# Side-chain changes in a minibinder for a PaaI family thioesterase

The target was a PaaI family thioesterase from Methanomicrobiales.

Target sequence: MDAETARVVTSFDDCGFARTLGLRVIAVEDGAVTVAMDGEGTFNRSGAVHGGAIFALADHAFGCAANLAGHEVTLAAEISYLSPATGPLTATARRAAVTPTVSLYRVEVRQGDRLIALFSGHGFRLGEGSRGLLNLPEDKPDCDG

Starting minibinder: SEEDDEENRFTKEQLKRVIRILERAIEALIEILKNNDLSPKNRKLRKSLLEEFIDAYEDSRKTLAEFGGDDVDEEVKEIKRKLKKFRKEAKNL

The predicted pose of the binder on its target:
């Protein structure tokens, strides 16, 4: 892993959100980013992993992948929940389409081999005049992607 | 890589979706900027982002137009109308 990739991965692993949900980047290879979630503290009252945590895991993988490719913020995201999850999960994000200004990432969330959710994220690839949005304290976007 | 470029093409339906998303984002940014409750630094950055969104909206329209067909032609006409409106509103901010 080169130094810039390691810097980005570390920034995603070390943020408070990642600590809260137990998120960790476990692979960066072949144009994909995989994030694991250990799931402690993410269960709903029925014992399934909370849908918000599943979204957060997928969004984290999307954000990391997008920011390895450039300086991006989240433009839009959607998720389809396909199966309940009962334990640790992974999310693998891969770029599906890109122009100089916008991107589309697909993220698969899995418990082992079982597909839990499908996530699509649209990134906006910031120009020089807006790039400061990634570092603003007052109006900083909620997600790092 | 050249393989990523081939795999990274938007389909017609994906492109229509991103155009709709940009449209909503532009409208929201215009409303935020009209409110004037941002710090001067944040206002400047969001104005820059607004101009970038509008440019991306125009570029995406041009790409969509390449697909052709009656449904595309009608959508491109509406996007051109909205593009004129957005550029006028952004100029006044």
């Amino acid at each position: 892993m080169d130094a810039e990739t390691a810097r980005v991965v570390t920034s995603f692993d070390d943020c408070g959100f990642a600590r809260t949900l137990g998120l960790r980047v476990i692979a960066v290879e072949d144009g994909a980013v995989t994030v694991a979630m250990d799931g402690e503290g993410t269960f709903n009252r029925s014992g399934a992993v909370h849908g918000g945590a599943i979204f957060a895991l997928a969004d984290h993988a999307f954000g990391c992948a997008a920011n390895l490719a450039g300086h991006e913020v989240t433009l839009a995201a959607e998720i389809s929940y396909l199966s309940p999850a009962t334990g640790p999960l992974t999310a693998t994000a891969r770029r599906a389409a890109v122009t100089p200004t916008v991107s589309l990432y697909r993220v698969e969330v899995r418990q082992g081999d079982r597909l839990i959710a499908l996530f699509s994220g649209h990134g906006f690839r910031l120009g020089e005049g807006s790039r400061g949005l990634l570092n603003l304290p007052e109006d900083k976007p909620d997600c790092d992607g | 890589s050249e393989e990523d470029d081939e795999e990274n093409r938007f389909t017609k339906e994906q492109l229509k979706r991103v155009i709709r998303i940009l449209e909503r984002a532009i409208e929201a940014l215009i409303e935020i900027l009209k409110n004037n409750d941002l710090s001067p630094k944040n206002r400047k950055l969001r104005k820059s982002l607004l101009e970038e969104f509008i440019d991306a909206y125009e570029d995406s329209r041009k790409t969509l137009a390449e697909f052709g067909g009656d449904d595309v032609d009608e959508e491109v006409k509406e996007i051109k109308r909205k593009l004129k409106k957005f550029r006028k509103e952004a100029k006044n901010l």

All structures and binding outcomes described here were computed by a model, and none was measured.

1. Changing the binder's leucine 49 to phenylalanine was predicted to be tolerated, with no real gain, so the starting design stayed. From the third helix, Leu49 had touched target Phe124, Ser130 and Leu133. The ring kept Ser130 and reached target Leu126 but gave up the others, apparently an even trade.

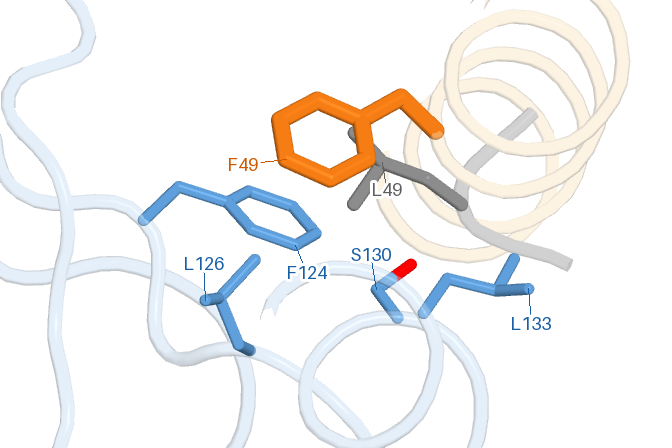
Binder leucine 49 to phenylalanine, with the old side chain gray, the new one orange, and target Phe124, Leu126, Ser130 and Leu133 blue. Each close-up shows one of several predicted models, with close polar atoms joined by dashes; the text follows the consensus of the predictions, so the two can differ.

2. Asparagine 8 to glutamate, asparagine 42 to serine and phenylalanine 53 to leucine were together predicted to be advantageous, making this mutant the best design so far. In a binder loop, Glu8 kept the backbone hydrogen bond to target Val98 and added a salt bridge to Arg95 and contact with Ala97. Binder Leu53 stayed against target Phe124 but left Leu75, while position 42 had no lasting contact before or after. The new charge pair may have helped, though no change was tested alone.

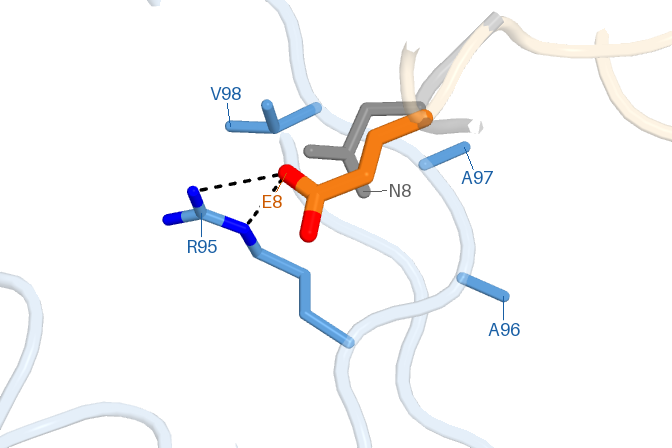
Binder asparagine 8 to glutamate, beside target Arg95, Ala96, Ala97 and Val98.

3. A mutant combining glutamate 8 to lysine, serine 48 to proline and leucine 49 to methionine was predicted to be damaging and was dropped. Binder Lys8 kept the backbone bond but replaced the salt bridge with a like charge beside target Arg95. Binder Pro48 lost serine's contacts with target Gly129 and Ser130, and Met49 also missed that serine. Charge repulsion and a proline inside a helix were both plausible causes.

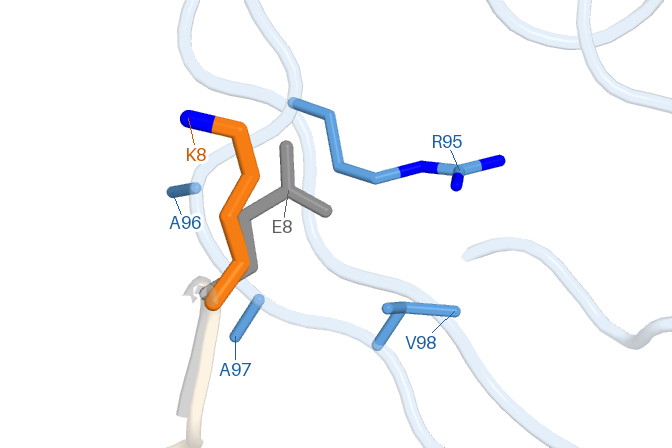
Binder glutamate 8 to lysine, with target Arg95 through Val98.

4. Glutamate 8 to valine, arginine 9 to tryptophan and glutamate 52 to tyrosine were predicted to be severely damaging as a set, and were discarded. The binder could not be placed reliably, leaving no new contacts to read. Valine could not have kept the salt bridge to target Arg95, and tyrosine may have disrupted the hydrogen bonds from binder Glu52 to target Gly127 and Ser130.

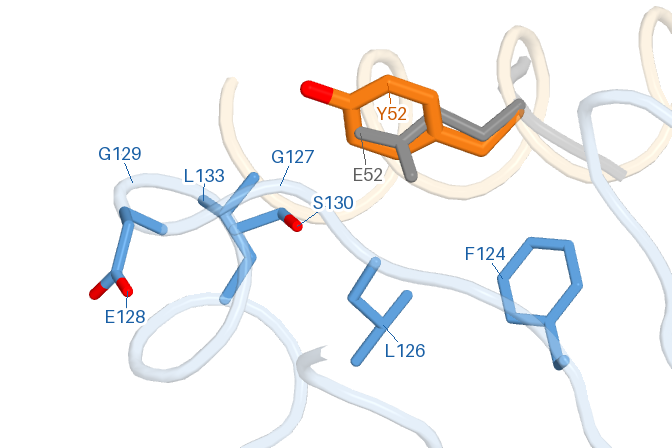
Binder glutamate 52 to tyrosine, with target residues including Phe124, Gly127 and Ser130.

5. Next came phenylalanine 10 to alanine, arginine 17 to tyrosine and alanine 25 to glutamine, a mutant predicted to be highly damaging and not kept. In the binder's loop, Phe10 had nestled among target Ala97 to Thr99 and Val102 to Leu104. Alanine held none of these, and binder Glu8 lost its salt bridge and backbone bond too. Binder Tyr17 and Gln25 gained hydrogen bonds to target Glu78 and the Leu75 backbone, respectively, but losing the ring probably unseated the loop.

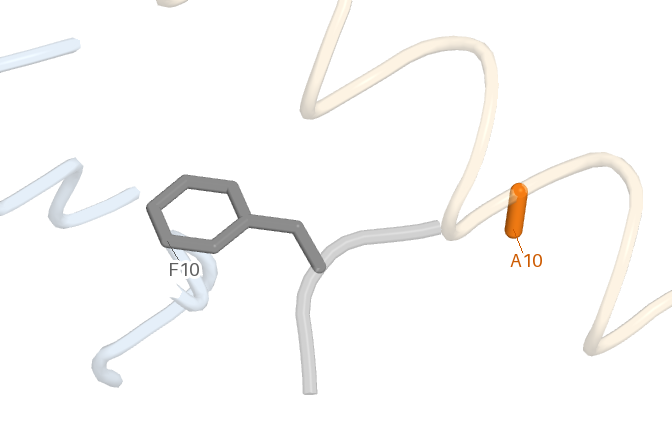
Binder phenylalanine 10 to alanine, with the old binder overlaid on the new pose and no target residue near enough to draw.

6. Glutamate 8 to phenylalanine, arginine 9 to phenylalanine and phenylalanine 10 to tyrosine were predicted to be tolerated, leaving the best design so far unchanged. Binder Tyr10 covered much the same patch and added hydrogen bonds to the backbone of target Ser103 and Leu104. Binder Phe8 lay along target Arg95 to Ala97 and kept the backbone bond, while Phe9 stayed peripheral. The salt bridge thus seemed replaceable, at least in this combination.

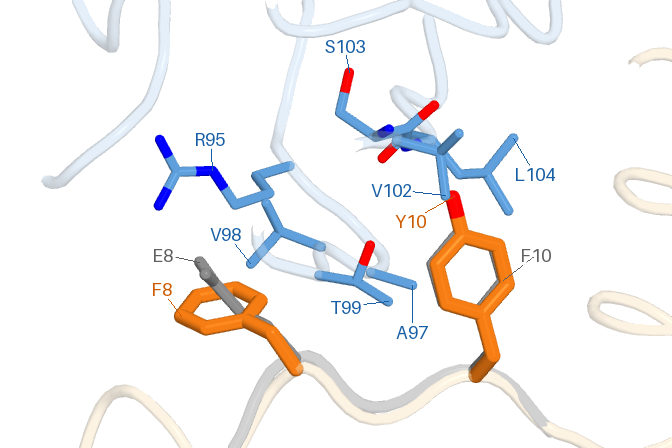
Binder phenylalanine 10 to tyrosine and glutamate 8 to phenylalanine, with target residues including Arg95, Val98, Ser103 and Leu104.

7. On its own, glutamate 52 to tyrosine was predicted to be damaging, so glutamate stayed. The tyrosine still touched target Phe124 and Ser130, but the hydrogen bonds to Gly127 and Ser130 disappeared. The binder shifted, and new bonds from its Asp59 to target Thr99 and Thr101 did not compensate. Glutamate's polar bonds probably helped position the third helix.

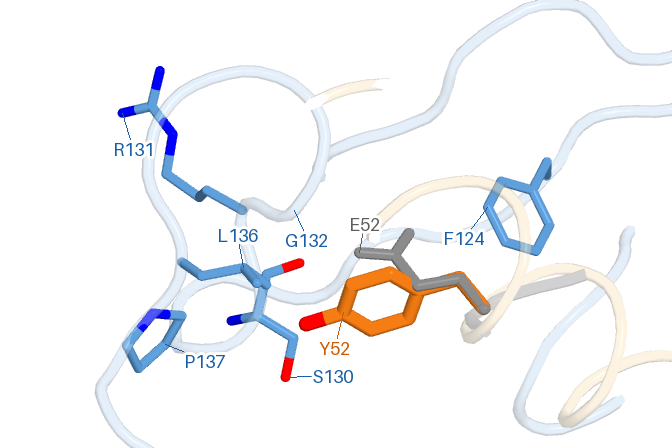
Binder glutamate 52 to tyrosine near target Phe124 and Ser130, with the old binder overlaid on the new pose.

8. Leucine 49 to phenylalanine, tried again, was predicted to be advantageous and gave the new best design so far. This time the ring kept target Phe124, Ser130 and Leu133 while adding Val73 and Leu126, covering more of a largely hydrophobic surface. The difference from mutant 1 lay in the changes inherited from mutant 2. Perhaps the smaller binder Leu53, one helical turn away, left the ring room to settle.

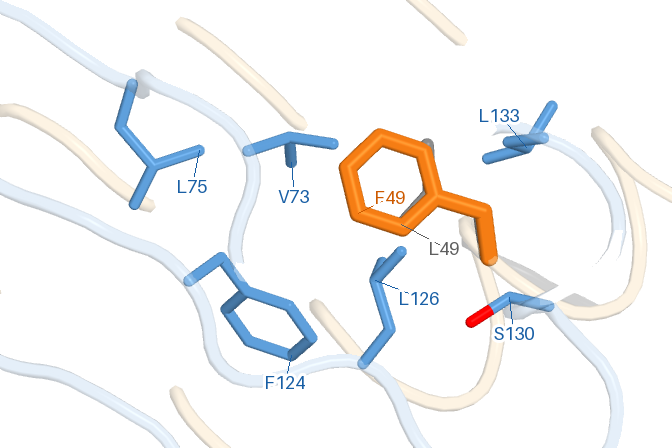
Binder leucine 49 to phenylalanine, among target Val73, Leu75, Phe124, Leu126, Ser130 and Leu133.

9. Aspartate 4 to tyrosine, arginine 46 to serine and leucine 53 to valine were predicted to be severely damaging and went no further. No trustworthy bound arrangement emerged. Beforehand, binder Asp4 had made no stable contact, Arg46 had only grazed target Leu133, and binder Leu53 had rested on target Phe124. Valine is shorter and less suited to helices, but these sparse contacts did not explain so large a loss.

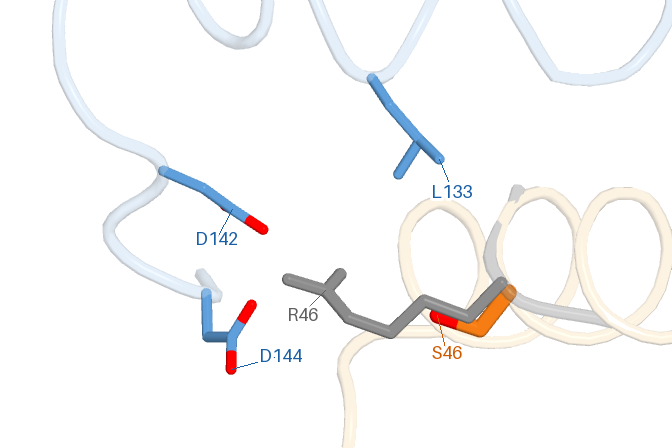
Binder arginine 46 to serine, overlaid on the earlier design's pose, with target Leu133, Asp142 and Asp144.

10. The single change of leucine 22 to tyrosine was predicted to be highly damaging, and leucine was retained. From the binder's second helix, Leu22 had met target Val102 and Phe124. Tyrosine kept both and added Leu75, while binder Phe49 lost target Ser130. The contacts alone hardly accounted for the result, though a bulky ring with a polar tip may have fitted poorly in this nonpolar spot.

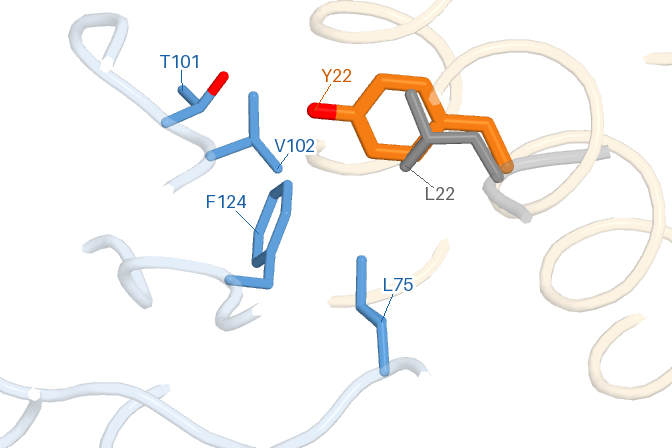
Binder leucine 22 to tyrosine, with target Leu75, Thr101, Val102 and Phe124.

11. Aspartate 4 to asparagine, arginine 9 to leucine and arginine 17 to aspartate were predicted to be tolerated, but were not carried forward. Binder position 4 remained out of contact, and position 9 still only brushed target Ala96 and Ala97. Reversing the charge at binder position 17 removed a salt bridge to target Glu78, which suggested that this pair contributed little.

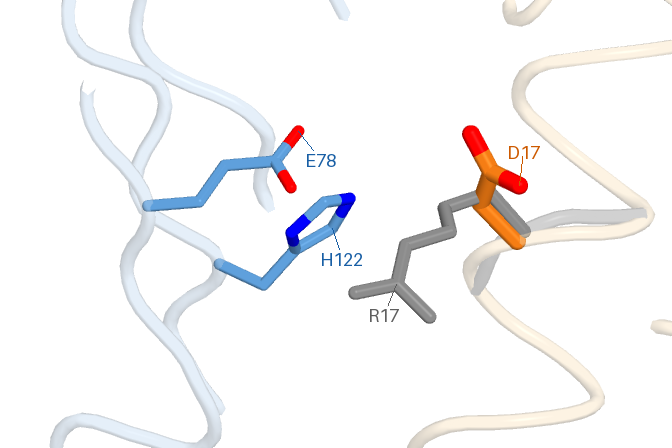
Binder arginine 17 to aspartate, with target Glu78 and His122.

12. Changing lysine 41 to isoleucine was predicted to be tolerated, and the best design so far stood. Lys41, in the binder's third helix, had leaned against target Leu136, whereas isoleucine found no regular partner. That contact appeared dispensable.

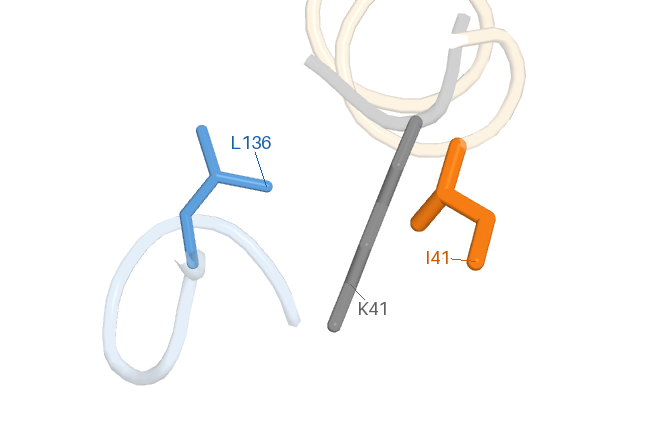
Binder lysine 41 to isoleucine, with target Leu136.

13. A mutant carrying aspartate 4 to threonine, leucine 38 to glutamine and alanine 56 to isoleucine was predicted to be severely damaging and was set aside. Of these positions only 56 touched the target, meeting Thr101 and Phe124 with either side chain. Elsewhere, binder Leu22 lost target Val102 and binder Phe49 lost target Phe124, although new hydrogen bonds formed to target Ser130. Isoleucine may have wedged the surfaces apart, or losing Leu38 may have disturbed the binder's own fold.

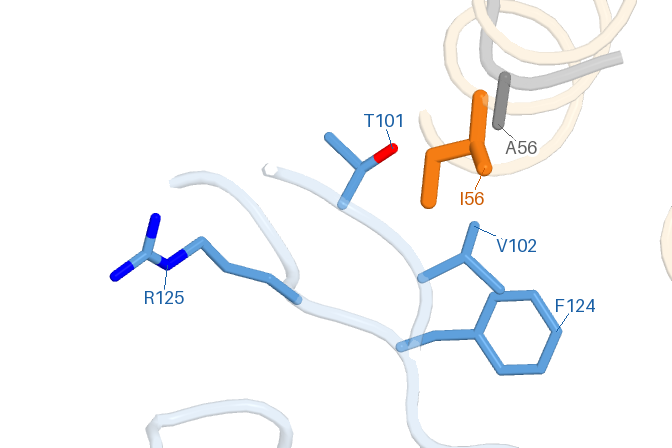
Binder alanine 56 to isoleucine, beside target Thr101, Val102, Phe124 and Arg125.

14. Together, glutamate 8 to asparagine, glutamine 14 to glutamate and phenylalanine 49 to leucine were predicted to be damaging, and none was adopted. Binder Asn8 kept only its backbone bond to target Val98, and binder Leu49 no longer reached target Val73 or Leu126. A new salt bridge from binder Glu14 to target Arg106 apparently could not offset these returns to the starting residues, a reading consistent with mutant 8.

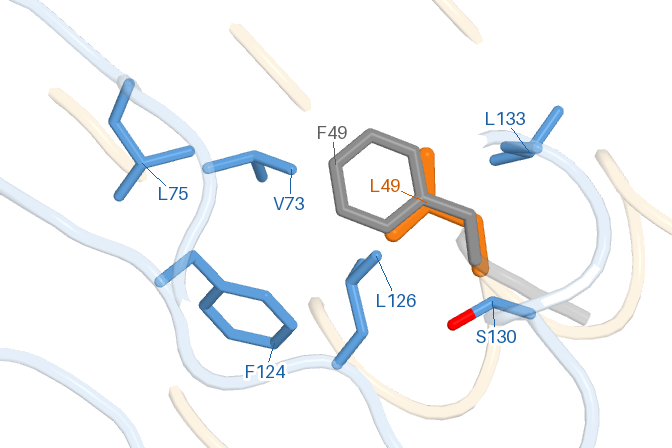
Binder phenylalanine 49 to leucine, with target residues including Val73, Phe124, Leu126 and Leu133.

15. Alanine 25 to asparagine, leucine 45 to isoleucine and serine 60 to histidine were predicted to be advantageous, and all entered the best design so far. Where alanine had scarcely reached target Leu75, binder Asn25 lay against it and hydrogen-bonded to its backbone. Binder Ile45 traded target Leu136 for Ser130, keeping Gly132 and Leu133. Binder His60, at a previously idle position, hydrogen-bonded to target Thr99 and touched Val102. The longer polar side chains plausibly extended the interface, though the credit could not be divided.

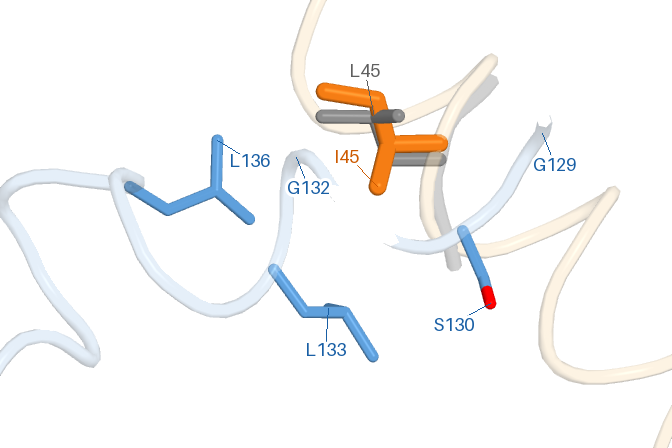
Binder leucine 45 to isoleucine, with target Gly129, Ser130, Gly132, Leu133 and Leu136.

16. The combination of glutamate 8 to aspartate, leucine 53 to phenylalanine and histidine 60 to tyrosine was predicted to be highly damaging and was dropped. Contacts at the changed positions did not show why. Asp8 kept all of glutamate's partners, Phe53 added target Leu75, and Tyr60 gained hydrogen bonds to target Thr101 and the Val102 backbone. However, binder Leu22 lost target Val102 and binder Ile45 left target Ser130 and Gly132, so the larger rings may have displaced other parts of the interface.

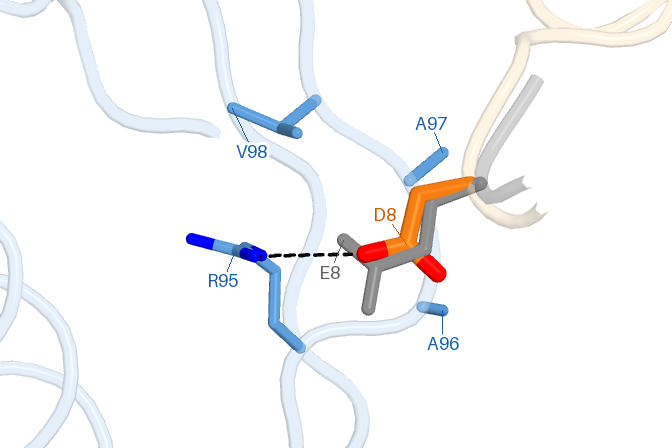
Binder glutamate 8 to aspartate, beside target Arg95 through Val98.

17. Glutamine 14 to glutamate, phenylalanine 49 to tryptophan and leucine 53 to glutamine gave a mutant predicted to be severely damaging, which was not kept. Binder Glu14 again paired with target Arg106. Binder Trp49 gained target Leu134 but lost Leu126, Ser130 and Leu133, and binder Gln53 only skimmed target Leu75 and Phe124. The binder's Leu22 also lost its former partners, and Asn25 its hydrogen bond. An oversized ring beside a polar residue probably suited this hydrophobic patch poorly.

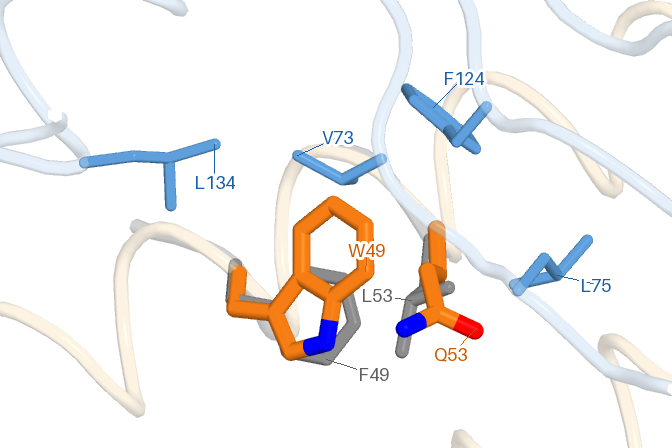
Binder phenylalanine 49 to tryptophan and leucine 53 to glutamine near target Val73, Leu75, Phe124 and Leu134, with the old binder overlaid on the new pose.

18. Arginine 17 to methionine, valine 18 to isoleucine and phenylalanine 49 to valine were predicted to be highly damaging, so the best design so far remained. Binder Met17 lost the salt bridge to target Glu78, while binder Ile18 kept target Val102 and added His122. Binder Val49 held only target Leu126 and Leu133, and binder Asn25 lost its hydrogen bond. Since mutant 11 had shed the same salt bridge harmlessly, shrinking position 49 was a likelier cause, although crowding at 18 could not be excluded.

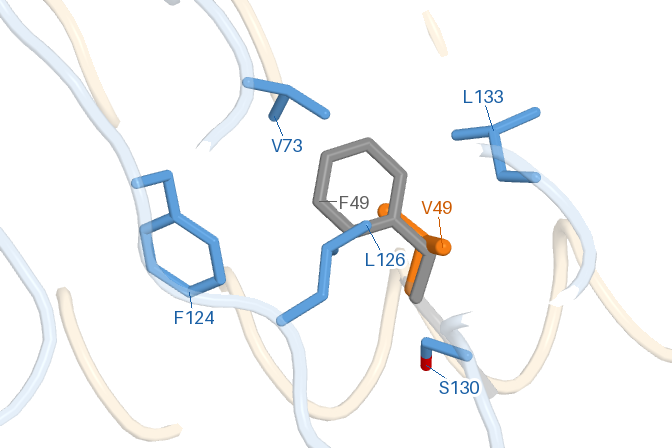
Binder phenylalanine 49 to valine, with target Val73, Phe124, Leu126, Ser130 and Leu133.

The best design overall was mutant 15, predicted to be far better than the start, with a confidently modelled interface. It carried Glu8, Ser42 and Leu53 from mutant 2, Phe49 from mutant 8, and its own Asn25, Ile45 and His60. In its modelled complex, binder Ser42 also hydrogen-bonded to target Glu138, and binder Arg46 formed a salt bridge with target Asp139.

Final minibinder: SEEDDEEERFTKEQLKRVIRILERNIEALIEILKNNDLSPKSRKIRKSFLEELIDAYEDHRKTLAEFGGDDVDEEVKEIKRKLKKFRKEAKNL

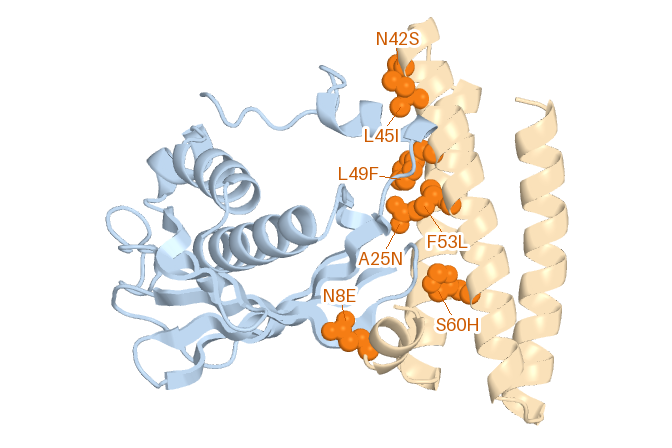
The whole final complex, with the target pale blue, the binder pale orange and side chains that differ from the start as orange spheres.

For this target, the predictions favored closely sized hydrophobic side chains around its Phe124: leucine at binder positions 22 and 53, phenylalanine at 49 and a small alanine at 56. They also favored an aromatic ring at binder position 10, lying across the target strands that carry Val98 and Leu104. Beside it, binder position 8 made a backbone bond to target Val98, with glutamate or phenylalanine facing Arg95.

Around these anchors, the favored design used polar groups, with binder Glu52 bonding to target Gly127 and Ser130. Binder Asn25 and His60 reached target Leu75 and Thr99, though they were favored only as a set with binder Ile45. The contacts of binder Arg17 and Lys41 seemed optional.

The predictions argued most directly against tyrosine at binder positions 22 and 52. Combined changes also cast doubt on removing the ring at 10, placing proline at 48, shrinking or enlarging 49, replacing leucine at 53 and adding bulk at 56. New hydrogen bonds and salt bridges repeatedly failed to rescue mutants whose hydrophobic contacts had been disturbed.